# A helical minibinder against a Hymenobacteraceae acyl carrier protein

The starting design was a 91-residue minibinder that laid its second and third helices against an acyl carrier protein from Hymenobacteraceae. Every structure and binding effect described here was predicted by computation, not measured.

Target sequence: MYDVSSLVRFELARLISKRRQKDLSQVLYSSSFSQLELGLVDVIDLLFEIEQQYFIHVPDKYLVHSLEDVVSLICGNSAPEPFSYQSSAAGKALCF

Starting design: GIVKEMADALKDFLKEFKKAENLKEKIAILKKFKKTFKSKVSEFMEEFEEDFEKHGKFLEEPLDEMEILLKIMKIIWRLMMKVKKEERASQ

Predicted starting complex, target first:
Amino acid sequence: MYDVSSLVRFELARLISKRRQKDLSQVLYSSSFSQLELGLVDVIDLLFEIEQQYFIHVPDKYLVHSLEDVVSLICGNSAPEPFSYQSSAAGKALCF
Amino acid sequence: GIVKEMADALKDFLKEFKKAENLKEKIAILKKFKKTFKSKVSEFMEEFEEDFEKHGKFLEEPLDEMEILLKIMKIIWRLMMKVKKEERASQ
Repeated sequence: MYDVSSLVRFELARLISKRRQKDLSQVLYSSSFSQLELGLVDVIDLLFEIEQQYFIHVPDKYLVHSLEDVVSLICGNSAPEPFSYQSSAAGKALCF
Repeated sequence: GIVKEMADALKDFLKEFKKAENLKEKIAILKKFKKTFKSKVSEFMEEFEEDFEKHGKFLEEPLDEMEILLKIMKIIWRLMMKVKKEERASQ
């Protein structure tokens, strides 16, 4: 079952695709930022932008390794991805 | 379609939300709209995934529709934050 976290995942994927000139589906189906050839500085820069856009705080940015990690930070526990079979729990403060 | 229905529903929701006389009414109106939005997002995402699998790529119209849903989501989110802030201040 898809939910609002799927929209968040999609928006984050489009942001990464635009910022790093990666194919959108490549980003959506990636399992880690290292698969997208994003270094630590690249990820930290993205997270600063995401903090501002979603009004969240990510204290240990160096521990964020994947798009799924960011979606979980915005929405709470892991969320269903539109292109995966993993189940998810409903988000907390930001996701319905 | 789904996105056009949500855009029309957003207009009605915003009118009701602005006319609400107290915080309790704002919360109820917002909760009702969130429920409708979540249902329509689920329905849209199922169609979106089917279209991607069928065509092997993201089509422009579904991507544009996704952007509209994202804008609606952010409106809901900002109103939720506003309501939470008002609720805490009233205690």

Binder helix 2 ran past the target's Phe96, Val4, Leu7, Tyr2 and Phe10. Helix 3 also covered Leu7 and Phe10, and formed salt bridges with target Glu11 and Arg14. In the loop between these helices, binder Phe58 rested on target Leu24, Ser25 and Leu28. Each step began from the best design so far, called the working design, and was compared with it.

## Helix 3 and the margins of the interface

The first step combined Leu63→Trp, Met66→Ser and Lys74→Ala. The leucine had touched target Phe10, the methionine Leu7 and Phe10, and the lysine had paired with Glu11. This binder was predicted to bind far more weakly than the starting design. No reliable pose emerged, so crowding, lost hydrophobic cover and the missing salt bridge all remained possible causes.

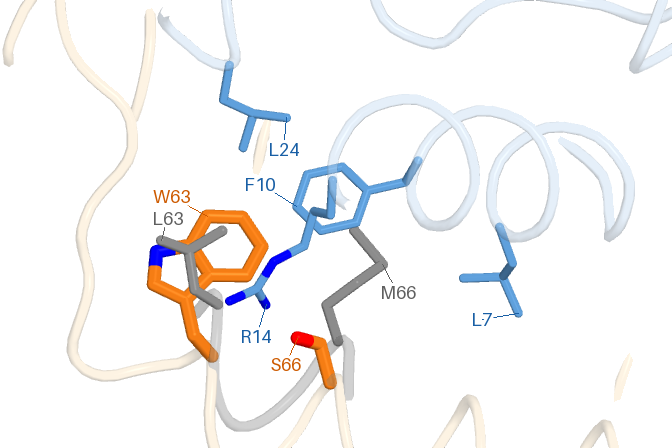
Leu63→Trp and Met66→Ser laid onto the earlier pose, with old side chains in gray, new ones in orange, and target Leu7, Phe10, Arg14 and Leu24 in blue. These views use one predicted model apiece and draw its polar contacts as dashes; the text goes by what most predictions agree on, which may be fewer bonds.

Leu14→Glu altered a helix 1 residue with no lasting target contact. The change appeared neutral for predicted binding and was not kept. The glutamate likewise stayed off the target, although binder Lys38 lost its hydrogen bond to target Phe96 and binder Met80 lost its packing there.

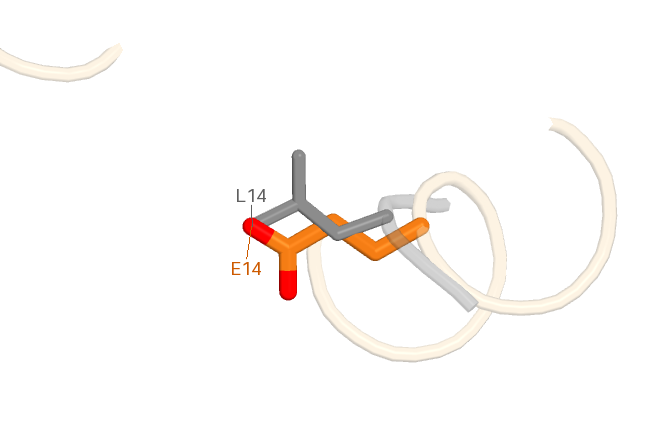
Leu14→Glu, with no target residue near enough to be drawn.

Ser42→Ala, Glu46→Leu and Met80→Thr came together. The serine had hydrogen-bonded to the backbone of target Tyr2, the glutamate had lain against that tyrosine, and the methionine against Phe96. Predicted binding went up, and all three were carried forward. Binder Ala42 grazed Tyr2, Leu46 packed against it, and Thr80 met target Ala93. Less polar surroundings may have suited the tyrosine, but no change could be credited alone.

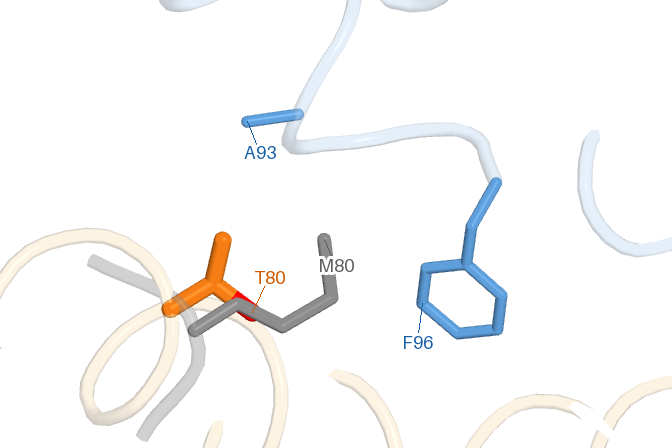
Met80→Thr beside target Ala93 and Phe96.

## The patches at target Phe96 and Tyr29

Ile76→Phe enlarged a helix 3 residue that lay against target Phe96. Computed binding strength seemed lower than for the working design. The ring still touched Phe96 and contacts were gained elsewhere, so the contacts did not explain the loss.

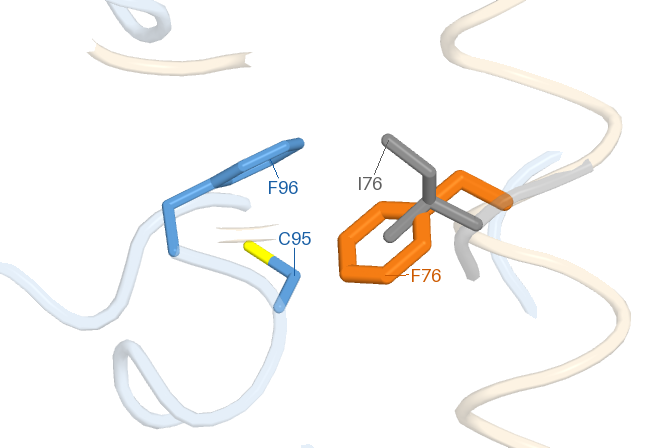
Ile76→Phe beside target Cys95 and Phe96.

Phe37→Ile replaced the helix 2 ring that bridged target Val4, Leu7 and Phe96. In this variant, the modelled interaction was greatly weakened. The binder could no longer be placed with confidence, perhaps because a shorter, branched side chain could not span that hydrophobic patch.

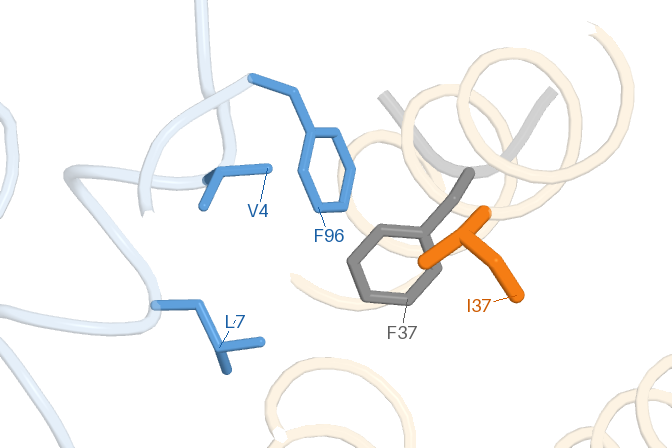
Phe37→Ile with target Val4, Leu7 and Phe96.

Phe52→Thr was evaluated at a helix 2 position that, in the working design, touched target Ser25 and Tyr29. This binder was expected to bind about as strongly, and was not adopted. The threonine made no stable contact, but binder Met45 and Phe58 now reached target Phe10, which may have compensated.

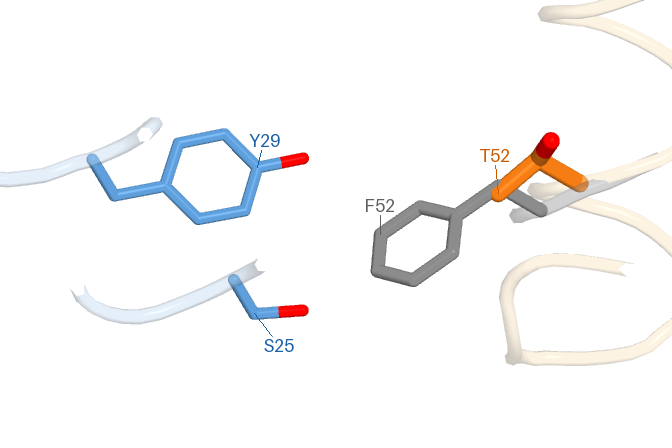
Phe52→Thr with target Ser25 and Tyr29.

## Helix 3, from target Arg14 to Leu94

Glu67→Asp shortened the acid that lay against target Arg14 and formed a salt bridge with it. The prediction indicated a gain for binding, and the change was kept. The bridge survived, while binder Leu63 gained contact with Arg14 and binder Phe58 with target Phe10. The shorter acid may have held the arginine where neighbouring side chains could pack better.

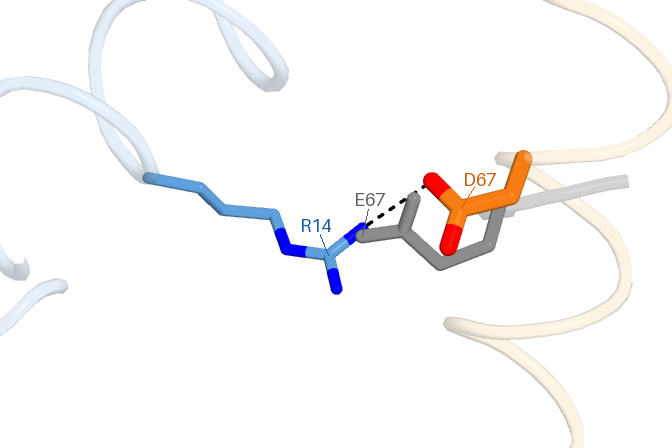
Glu67→Asp facing target Arg14.

The next step joined Lys34→Glu, Leu70→Ser and Trp77→Ala. The lysine had touched target Phe96, and the leucine Leu7 and Glu11. The tryptophan had covered target Val8, Tyr54 and Leu94, hydrogen-bonding to the Leu94 backbone. Predicted binding went down. Binder Glu34 still met Phe96 and Ala77 met target Ala93 and Leu94, but Ser70 only brushed the leucine's partners. Lost hydrophobic bulk was a plausible cause, though no single change was isolated.

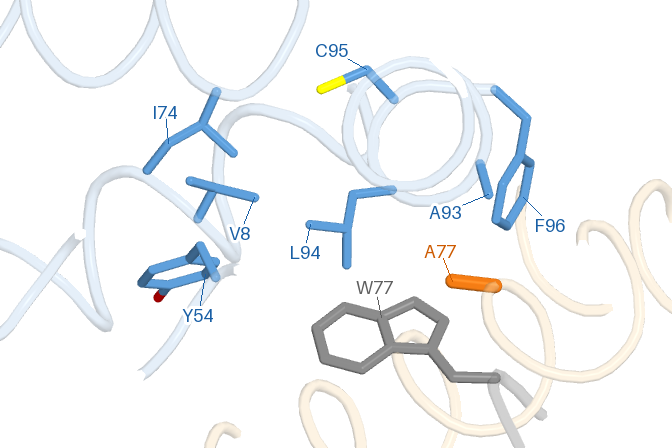
Trp77→Ala among target residues including Val8, Tyr54, Ala93 and Leu94.

Leu46→Lys, at a residue now only grazing target Tyr2, was combined with Leu70→Ser and Trp77→Val, whose original contacts were as just described. Modelled binding strength seemed lower than for the working design. Binder Lys46 lay against Tyr2 and Val77 against target Phe55 and Leu94, while Ser70 again made little contact. Its presence in both weakened variants made the serine a suspect.

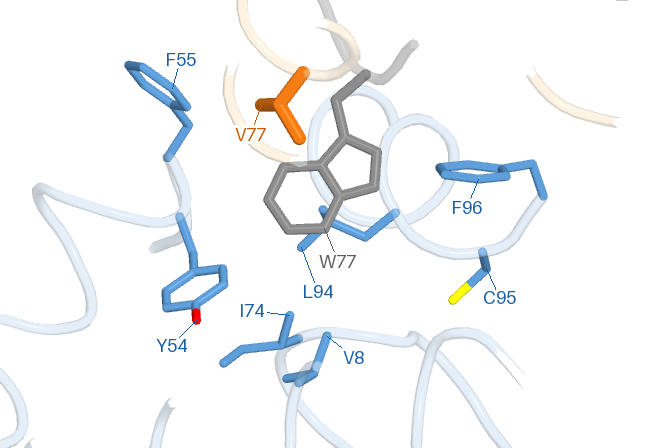
Trp77→Val among target residues including Val8, Tyr54, Phe55 and Leu94.

## The helix 2 face and its neighbours

Glu49→Leu replaced an acid that both packed against target Tyr2 and hydrogen-bonded to it. The predicted interaction was greatly weakened in this variant. No dependable pose was found, but leucine's side chain cannot accept a hydrogen bond, which suggested that the polar contact mattered.

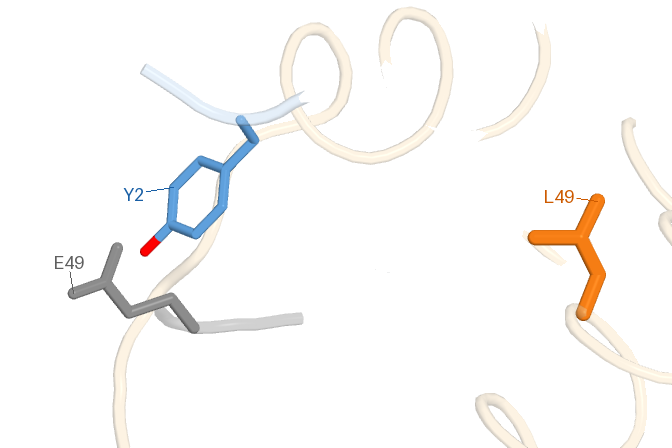
Glu49→Leu laid onto the earlier pose beside target Tyr2.

Lys34→Phe, Ala42→Phe and Met45→Leu were evaluated together. The lysine had touched target Phe96, the alanine had skimmed Tyr2, and the methionine had covered Tyr2, Ser6 and Phe10. This binder was predicted to bind far more weakly. Its placement was uncertain; a ring in place of the small alanine might have crowded Tyr2, but the effects could not be separated.

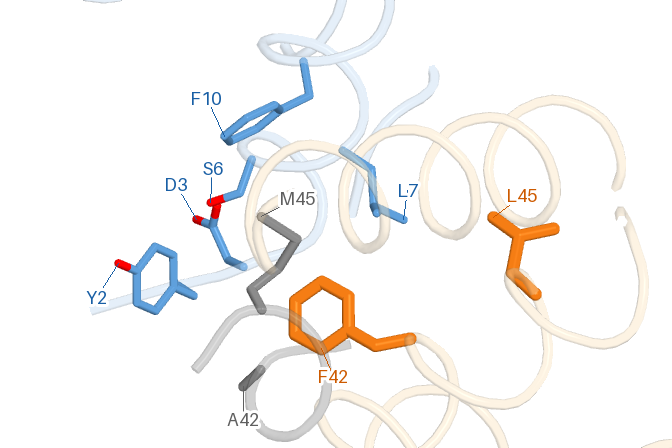
Met45→Leu and Ala42→Phe laid onto the earlier pose near target Tyr2, Asp3, Ser6, Leu7 and Phe10.

Lys34→Val, Phe48→Trp and Leu63→Trp altered residues that touched target Phe96, Phe10 and Arg14, respectively. Together they amounted to a loss for predicted binding. Both tryptophans reached Phe10, but Val34 only brushed target Ala93 and Leu94. Binder Phe37 lost target Leu7 and Phe96, and binder Leu69 lost Leu7, so the larger rings may have displaced the helices.

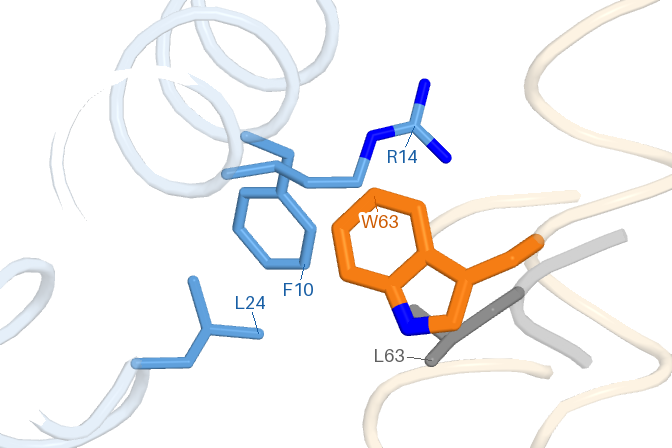
Leu63→Trp with target Phe10, Arg14 and Leu24.

Met45→Leu, Glu49→Asp and Trp77→Ala followed. The methionine had covered target Tyr2, Ser6 and Phe10, the glutamate had bonded to Tyr2, and the tryptophan had spanned Val8, Tyr54 and Leu94. Computed binding went up, and this became the working design. Binder Leu45 touched Tyr2, Asp49 preserved the hydrogen bond, Ala77 met target Ala93 and Leu94, and binder Met73 also reached Leu94. The tryptophan thus appeared dispensable in this setting, although the gain belonged to the combination.

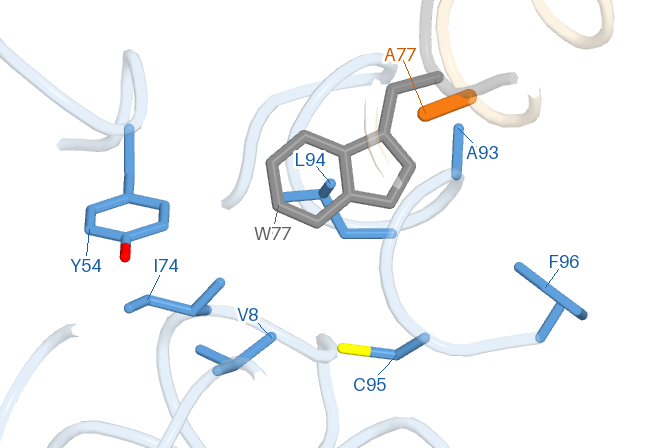
Trp77→Ala near target residues including Val8, Tyr54, Ala93 and Leu94.

## The loop and the surface around target Leu7

Leu59→Ser changed a loop residue with no persistent target contact. Predicted binding strength seemed higher than for the working design, and the serine was retained. It too stayed off the target, but binder Asp49 gained a hydrogen bond to target Tyr29 and binder Leu45 reached Ser6, while binder Met66 left Leu7. The effect was presumably indirect, perhaps through a resettled loop.

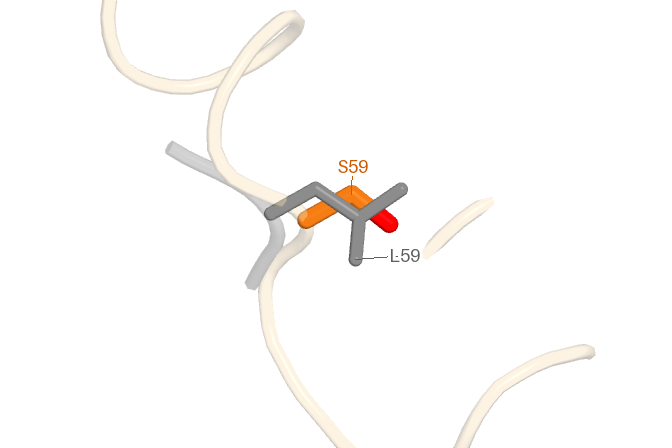
Leu59→Ser, with no target residue close enough to be shown.

Phe33→Val, Lys34→Glu and Val41→Leu all fell on helix 2. The phenylalanine had no regular target contact, the lysine had touched target Phe96, and the valine Leu7. In this variant, the computed interaction was greatly weakened. Without a trustworthy pose, crowding at Leu7, the charge reversal and disturbed packing within the binder were all conceivable reasons.

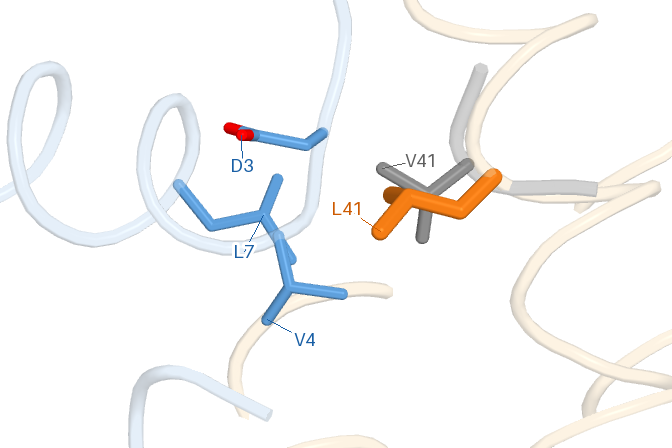
Val41→Leu laid onto the earlier pose near target Asp3, Val4 and Leu7.

Leu70→Ser was then evaluated alone, where the leucine covered target Leu7, Phe10 and Glu11. This binder was predicted to bind far more weakly than the working design. The serine scarcely reached Leu7, and the bond from binder Asp49 to target Tyr29 disappeared. A small polar side chain probably left the hydrophobic centre poorly covered, consistent with both earlier variants that carried it.

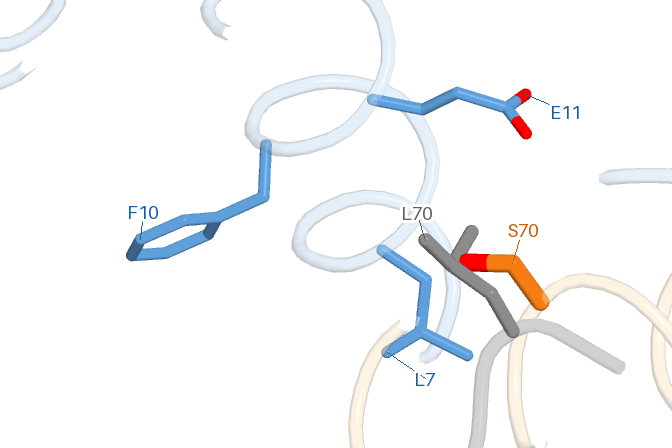
Leu70→Ser with target Leu7, Phe10 and Glu11.

## The interface as a whole

The best design overall carried Ser42→Ala, Met45→Leu, Glu46→Leu, Glu49→Asp, Leu59→Ser, Glu67→Asp, Trp77→Ala and Met80→Thr. It was predicted to bind far better than the start, with a confidently modelled interface.

Final design: GIVKEMADALKDFLKEFKKAENLKEKIAILKKFKKTFKSKVAEFLLEFDEDFEKHGKFSEEPLDEMDILLKIMKIIARLTMKVKKEERASQ

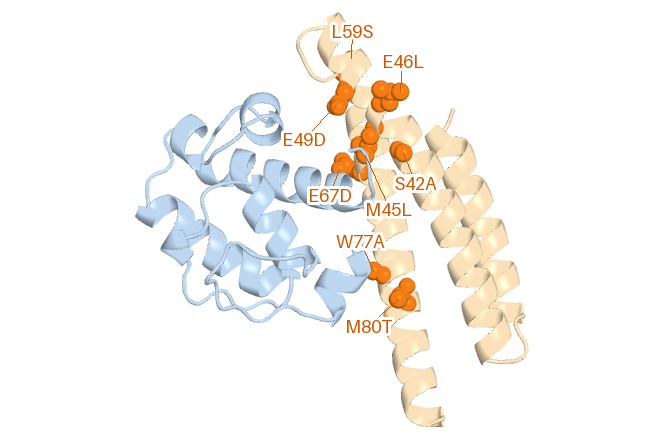
The final complex, with the target in pale blue, the binder in pale orange, and side chains that differ from the start as orange spheres.

The predictions favoured hydrophobic cover over target Val4, Leu7, Phe10 and Phe96, most clearly from an aromatic ring at binder position 37 and leucine at 70, with isoleucine preferred to phenylalanine at 76. Around this centre they favoured a hydrogen-bond acceptor at binder position 49 for target Tyr2 and Tyr29, the shorter acid at 67 for target Arg14, and serine at loop position 59. Alanine at binder positions 42 and 77, leucine at 45 and 46, and threonine at 80 were supported only in combination.

The predictions disfavoured isoleucine at binder position 37, serine at 70 and leucine at 49. Variants that replaced binder Lys34 or added bulk at 41, 42, 48 or 63 also fared worse, although none of those changes was tested alone. Overall, they favoured keeping the hydrophobic centre and its flanking polar contacts intact over filling the interface with larger side chains.